A helical minibinder against a bacterial Rrf2 family transcriptional regulator

The binder covered a mostly helical surface near the C-terminus of a bacterial Rrf2 family transcriptional regulator, where small and hydrophobic residues lay among charged ones. Structures and outcomes alike were computed, and none was measured in an assay.

The target sequence was: MSQKNVQFSLAAHIVAVLGYHHGSSVTTAVLADSVRADATFVRRSVAKLARAGVITTTRGQHGACRLARPPTEVTLLEVYRASEAPPPFALHEYAEEPLCSVSANFKPSMCELLLDTTSRFESGLAELTVADLVGRIRVIETTYGANSINASRRALGTNNVPQTL

The starting binder, of 83 residues, was: SAKRILKEMVENVKQFIKDAREMLKNNEDLEELLKITKQFIDNSKSILEDFNLKSDPDYKELKKLKKELEELKKEVEKKIKKQ

Modelled complex:
Amino acid sequence: MSQKNVQFSLAAHIVAVLGYHHGSSVTTAVLADSVRADATFVRRSVAKLARAGVITTTRGQHGACRLARPPTEVTLLEVYRASEAPPPFALHEYAEEPLCSVSANFKPSMCELLLDTTSRFESGLAELTVADLVGRIRVIETTYGANSINASRRALGTNNVPQTL
Amino acid sequence: SAKRILKEMVENVKQFIKDAREMLKNNEDLEELLKITKQFIDNSKSILEDFNLKSDPDYKELKKLKKELEELKKEVEKKIKKQ
């Protein structure tokens, strides 16, 4: 039910945890807790990532996971392909009506038109790494930390209240 | 993208150090300050390792700021031990 368009996102979240903790192994239980998804889906995504060589695992039901290469060397395109996500522009399935020129020719015509768009999508993912994703996460985390300290200073006193007369 | 990450991190660390030094002078929330200081150190270290742009001005600045964060951490730890 909830698998529509989430296979890549789930895989990306898993590798983000592994990249954030690069140098350490992360258990499947920790991954499931972070992802907030059913353990079956997490195990399947881990298996796909391992099969593609994106991560390594210890064998067993509760095996530990780590990235196979440094986060700077793992592209989001590799993660996308390993996730086996459906293509972003999937066409509906239908039986062609040969007496309708559009019905008969839509699928091959639309596929040809979308070749360049699909190529640009994949090129975009190839330019991004797990390190880029983790780096953005760390920046956002530090933004929250800086705001938390600033809020504490405002609660205990002020250094930015303008003097008004 | 790497240059933007470095720039944003520099901005965050500069603001944090400024606010943190004021809190340290007033002995305010030292345990929370230590926790957040450690987070900034870990994140700065990882970003510098991942985005090895040694000639970039923000890379150089972040490396300098990381040393300031390490000094701040030691100062906070000393004040906590005196409580």

The binder's first two helices lay against the target from Ala131 to Leu156. Each mutant was compared with the parent sequence, the best binder up to that point. All substitutions were in the binder and came in groups, so their individual effects could seldom be separated.

Phenylalanine in place of Met23, isoleucine in place of Leu33 and glutamate in place of Asp50 gave a large predicted loss. Met23 had packed against the target's Ile149 and Arg153, whereas the rigid ring reached only Ile149. Ile33 remained peripheral, and Glu50 merely grazed the target's Thr72 and Ala131, where aspartate had rested.

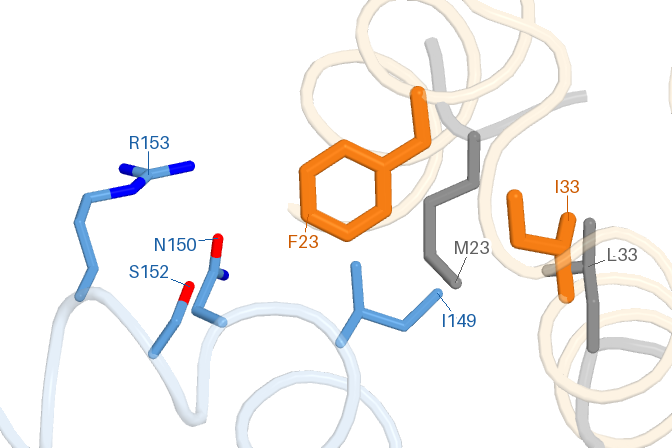
Phenylalanine in place of Met23 and isoleucine in place of Leu33 near target Ile149 and Arg153, with old side chains gray, new ones orange and target residues blue. Dashes in these pictures mark polar contacts in a single prediction; the text follows the consensus of the predictions, so the two can differ.

Histidine in place of Asn12, with glutamine in place of Asn43, was predicted to be deleterious. Gln43 kept the hydrogen bonds to target Arg138 and Glu141 and added one to Tyr20. His12 still bonded to target Thr142 but lost Thr143 and the Val139 backbone, suggesting that the compact amide fitted this polar site better.

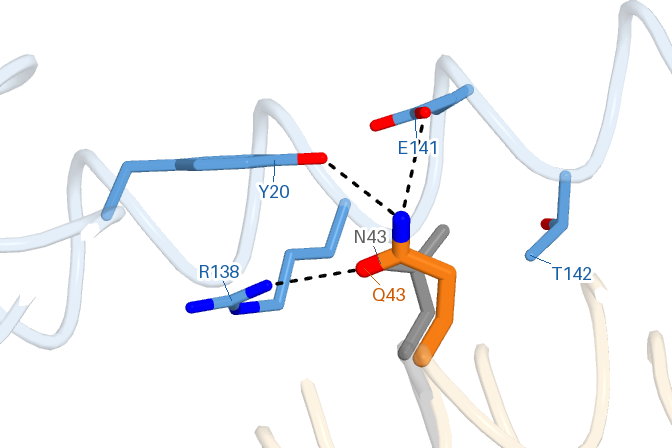
Glutamine in place of Asn43, with target Tyr20, Arg138, Glu141 and Thr142.

Histidine in place of Glu32, valine in place of Ile36 and asparagine in place of Asp42 brought a predicted gain, and this mutant became the parent sequence. His32 packed against and hydrogen-bonded to target Ser148, which glutamate had only brushed. The smaller Val36 still covered target Gly145 and Ile149, while Asn42 stayed at the margin. The new bond may have helped, as may another that appeared between binder Asp29 and target Ser152.

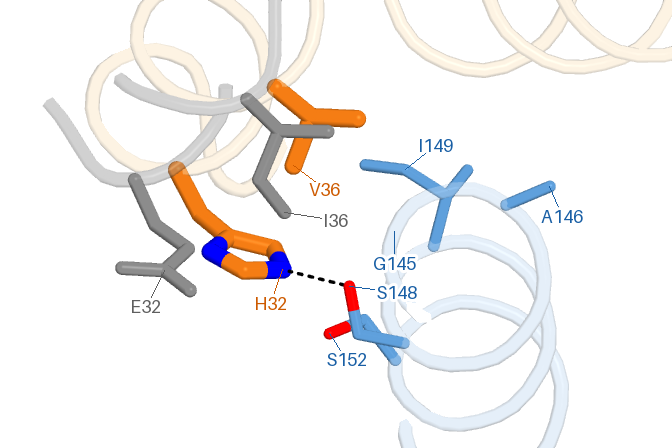
Valine in place of Ile36 and histidine in place of Glu32, with target Gly145, Ser148 and Ile149.

Aspartate in place of both Glu8 and Asn43, with valine in place of Leu24, caused a large predicted loss and left no reliable binding pose. Glu8 had formed a salt bridge with target Arg136, and Leu24 had made no lasting contact. Asn43 had bonded to target Glu141, which a carboxylate might repel.

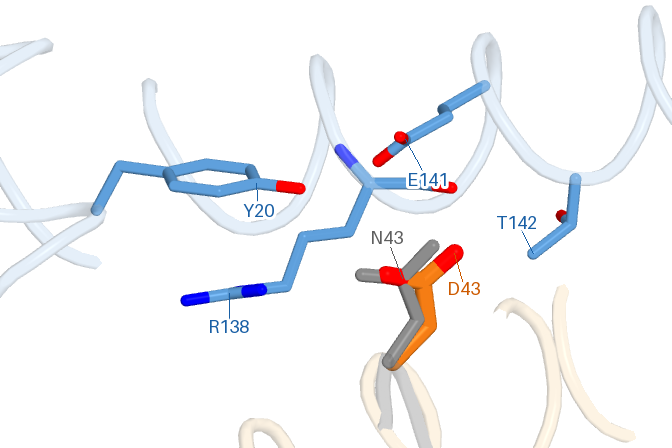
Aspartate in place of Asn43, laid onto the parent's pose beside target Arg138 and Glu141.

Glutamate in place of Ser1 and tryptophan in place of Gln39 were predicted to be strongly deleterious. Glu1 gained a salt bridge to target Arg136, but Trp39 scarcely reached target Glu141, against which glutamine had packed. Binder Asn43 also lost its bond to Glu141, perhaps disturbed by the bulky indole.

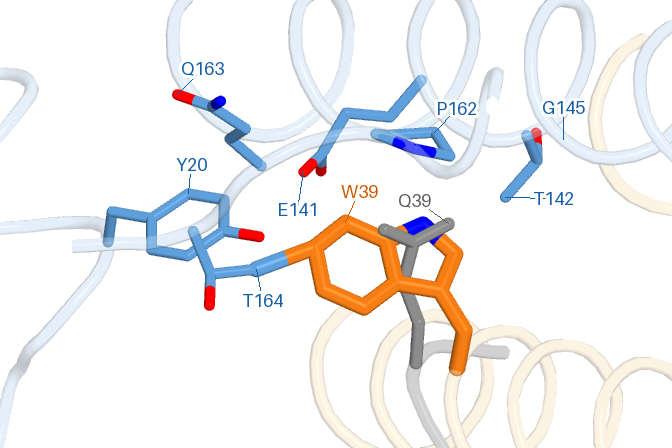
Tryptophan in place of Gln39, with target Glu141, Thr142 and Gly145.

Isoleucine in place of Gln39, with glycine in place of Lys67, was predicted to be beneficial, and both were carried forward. Ile39 kept the packing against target Glu141, while position 67, in the third helix, stayed out of contact. Binder Phe40 regained target Gly145 and binder Asp50 regained target Thr72, hinting at a closer seating of the second helix.

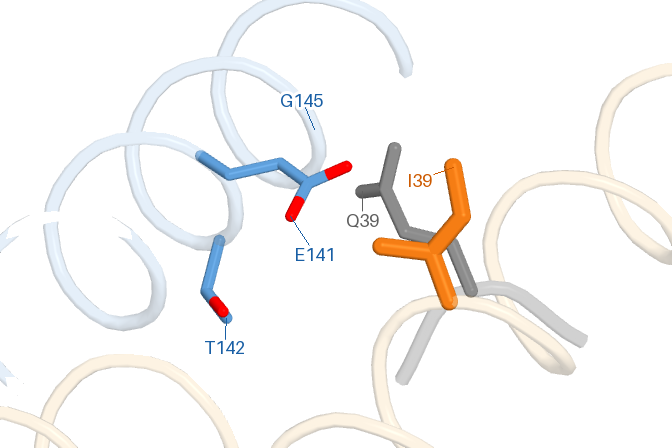
Isoleucine in place of Gln39, with target Glu141, Thr142 and Gly145.

Leucine in place of Met23, valine in place of Asp29 and aspartate in place of Asn42 produced a large predicted loss, with no dependable pose. Asp42 had been tolerated in the starting binder, so suspicion fell on the other two. Branched leucine might not span target Ile149 and Arg153 as methionine had, and valine offered no polar group to target Ser152.

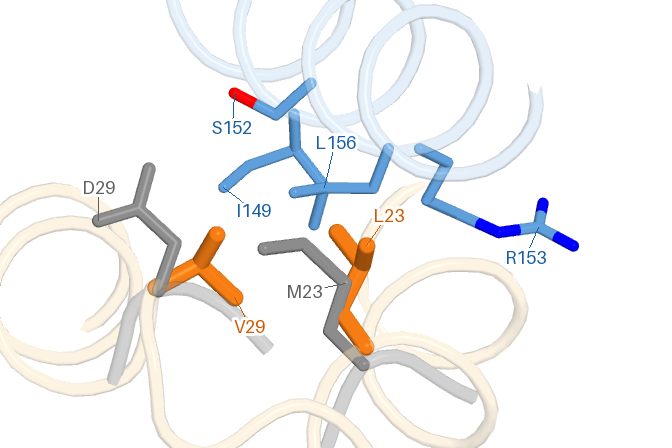
Leucine in place of Met23 and valine in place of Asp29, laid onto the parent's pose near target Ile149, Ser152 and Arg153.

With phenylalanine in place of Glu28 and glutamate in place of Phe40, the predicted loss was large. Phe28 kept contact with target Leu156 and added Ser152. Glu40 hydrogen-bonded to target Thr142 but abandoned Gly145 and Ala146. Such small residues leave a flat, nonpolar patch, which probably suited a ring better than a charge.

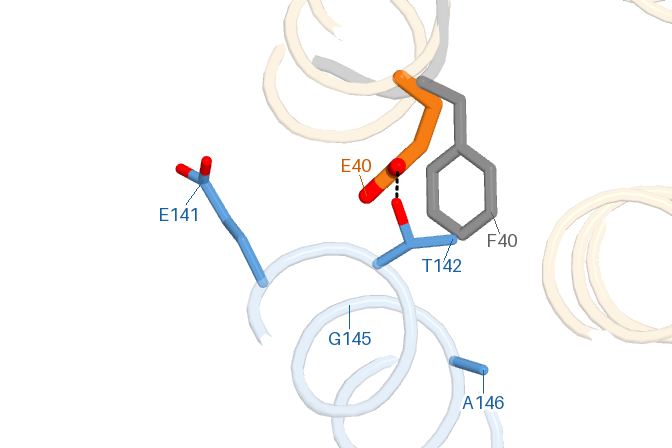
Glutamate in place of Phe40, with target Thr142, Gly145 and Ala146.

Valine in place of Ser1, tyrosine in place of Phe16 and methionine in place of Leu33 were predicted to be highly deleterious. Yet each added packing: Val1 on target Leu128 and Asp132, Tyr16 on Ala146 as well as Ile149, and Met33 on Ile149. The contacts did not explain the result.

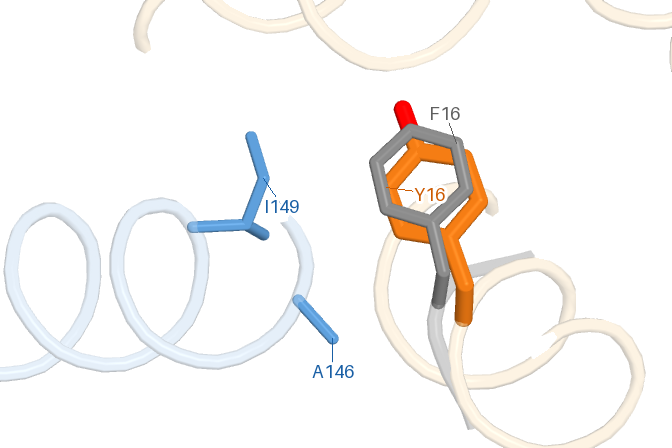
Tyrosine in place of Phe16, with target Ala146 and Ile149.

A mutant with tyrosine in place of Phe16, threonine in place of Val36 and glutamine in place of Asp50 showed a large predicted loss. Gln50 kept target Ala131 but lost Thr72. Tyr16 and Thr36 preserved their predecessors' contacts, though each brought a hydroxyl toward target Ile149. Burying unpaired polar groups may have been costly, which would fit both Tyr16 mutants.

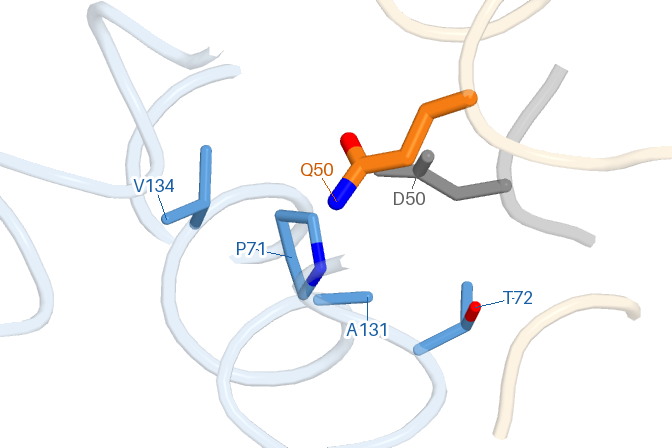
Glutamine in place of Asp50, with target Pro71, Thr72, Ala131 and Val134.

Glutamine in place of Met9, alanine in place of Asn43 and phenylalanine in place of Asp50 yielded a predicted gain and gave a new parent sequence. Phe50 packed against target His22, Pro71, Ala131 and Val134, a largely nonpolar site where aspartate had covered only Thr72 and Ala131. Gln9 traded packing on target Val139 for a hydrogen bond to Thr142. Ala43 still rested on target Arg138 without the hydrogen bonds to it and Glu141, so these were apparently dispensable in this combination.

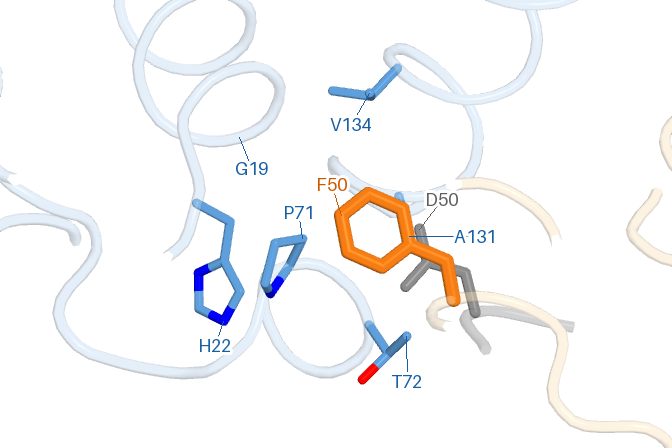
Phenylalanine in place of Asp50, with target His22, Pro71, Ala131 and Val134.

Aspartate in place of Glu8, with alanine in place of both Lys25 and Lys78, was predicted to be neutral and was not retained. The shorter acid kept the salt bridge to target Arg136 and the packing on Val139, and neither lysine had engaged the target. Asp8 was thus an unlikely cause of the earlier loss that also involved Val24 and Asp43.

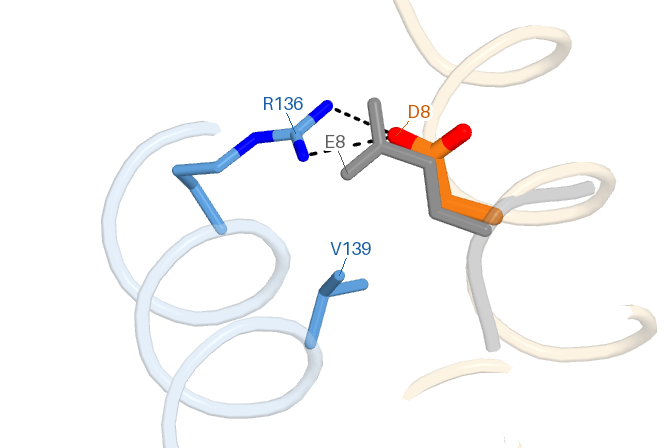
Aspartate in place of Glu8, with target Arg136 and Val139.

Histidine in place of Lys45, with aspartate in place of both Glu49 and Ser55, made no appreciable predicted difference. Only Glu49 had approached the target, and its glancing contact with His22 was lost at no evident cost.

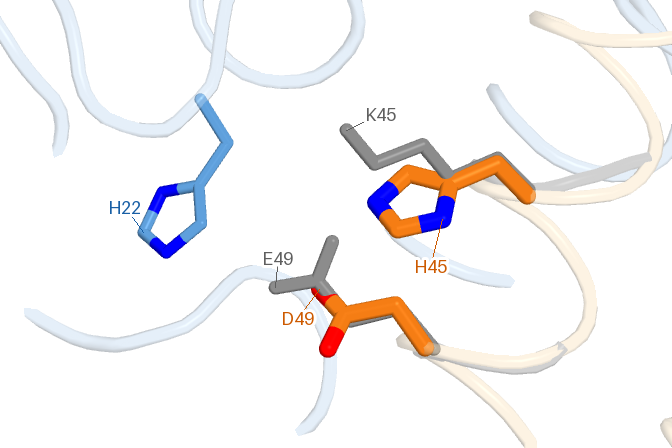
Aspartate in place of Glu49 and histidine in place of Lys45, with target His22.

Glutamine in place of Phe16, alanine in place of Asp29 and aspartate in place of Phe40 led to a large predicted loss, and no convincing pose remained. The rings that had covered target Thr142, Gly145, Ala146 and Ile149 gave way to polar groups, and alanine could not keep the bond to target Ser152. Loss of the nonpolar center was a plausible cause.

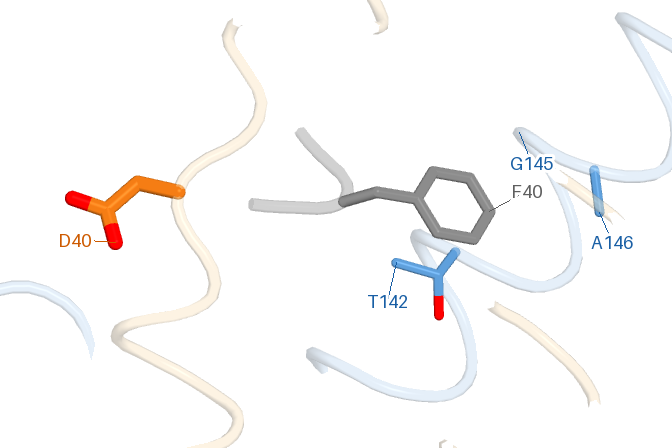
Aspartate in place of Phe40, laid onto the parent's pose at target Thr142, Gly145 and Ala146.

Glycine in place of Leu33, arginine in place of Ala43 and aspartate in place of Glu49 were predicted to be severely deleterious, leaving the pose uncertain. Asp49 had already appeared in a neutral mutant. More probably, arginine crowded and repelled target Arg138, or glycine weakened the second helix near target Ile149.

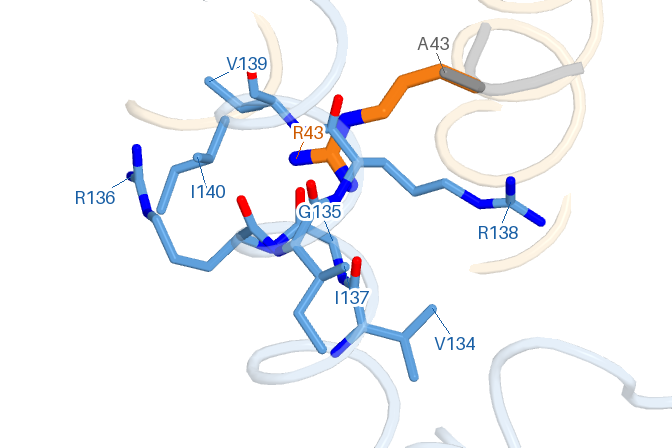
Arginine in place of Ala43, laid onto the parent's pose near target Arg138.

Alanine in place of Arg4, tryptophan in place of Met23 and asparagine in place of Ser46 resulted in a large predicted loss. Ala4 removed a like charge near target Arg136, Asn46 added a hydrogen bond to target Arg138, and Trp23 reached target Ser152 besides Ile149 and Arg153. Binder Phe51 lost target Gly135, but the contacts offered little other explanation.

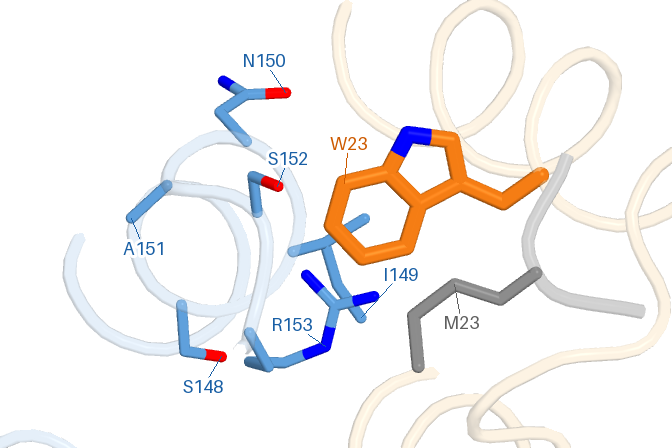
Tryptophan in place of Met23, with target Ile149, Ser152 and Arg153.

Aspartate in place of Glu8, with lysine in place of Glu11, was predicted to be neutral. The salt bridge to target Arg136 again survived, and the charge reversal at position 11 lay outside the interface.

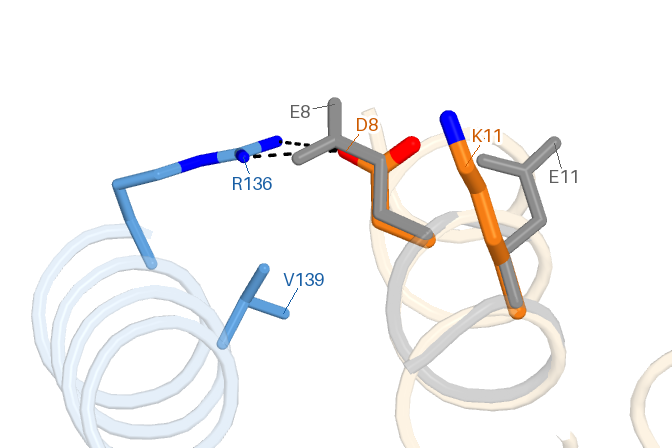
Aspartate in place of Glu8 and lysine in place of Glu11, with target Arg136 and Val139.

Aspartate in place of Glu31 and histidine in place of Lys45 brought neither a predicted gain nor a loss. Neither position contacted the target steadily before or after, and the parent sequence stood.

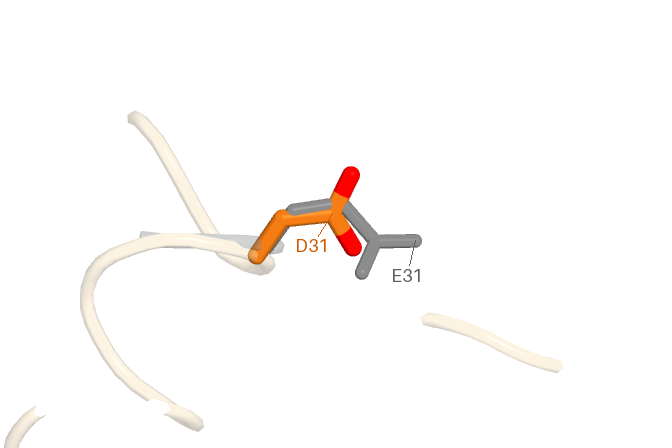
Aspartate in place of Glu31, with no target residue close enough to be drawn.

The best binder carried Gln9, His32, Val36, Ile39, Asn42, Ala43, Phe50 and Gly67. It represented a large predicted gain over the start, and its interface was modelled with confidence.

Its sequence was: SAKRILKEQVENVKQFIKDAREMLKNNEDLEHLLKVTKIFINASKSILEFFNLKSDPDYKELKKLKGELEELKKEVEKKIKKQ

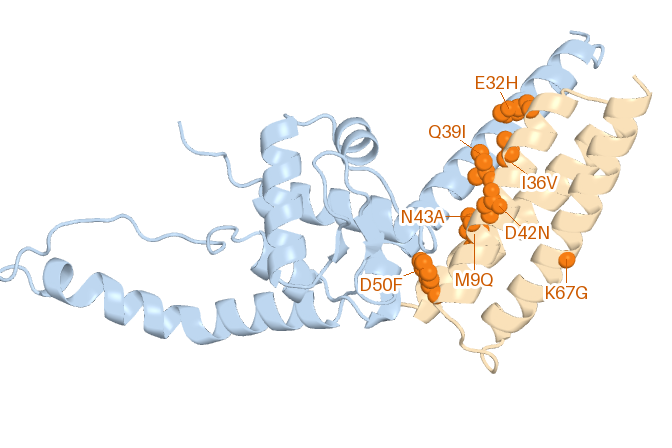
The final complex, with the target pale blue, the binder pale orange and side chains that differ from the start as orange spheres.

The predictions favored a nonpolar center, with binder Phe16, Met23, Val36 and Phe40 covering the target's Gly145, Ala146 and Ile149, and a further ring at position 50 against target His22, Pro71, Ala131 and Val134. Compact side chains, Ile39 and Ala43, suited target Glu141 and Arg138. Polar partners completed the interface: binder Gln9 and Asn12 for target Thr142, His32 for Ser148, Asp29 for Ser152, Asp19 for Arg153, and either acid at position 8 for Arg136. Subject to the caution that substitutions came in groups, the predictions argued against added polar groups at binder positions 16, 36 and 40, a charge at 43, tryptophan at 39, and replacing Asn12 or Met23. Additional contacts alone did not ensure a predicted gain.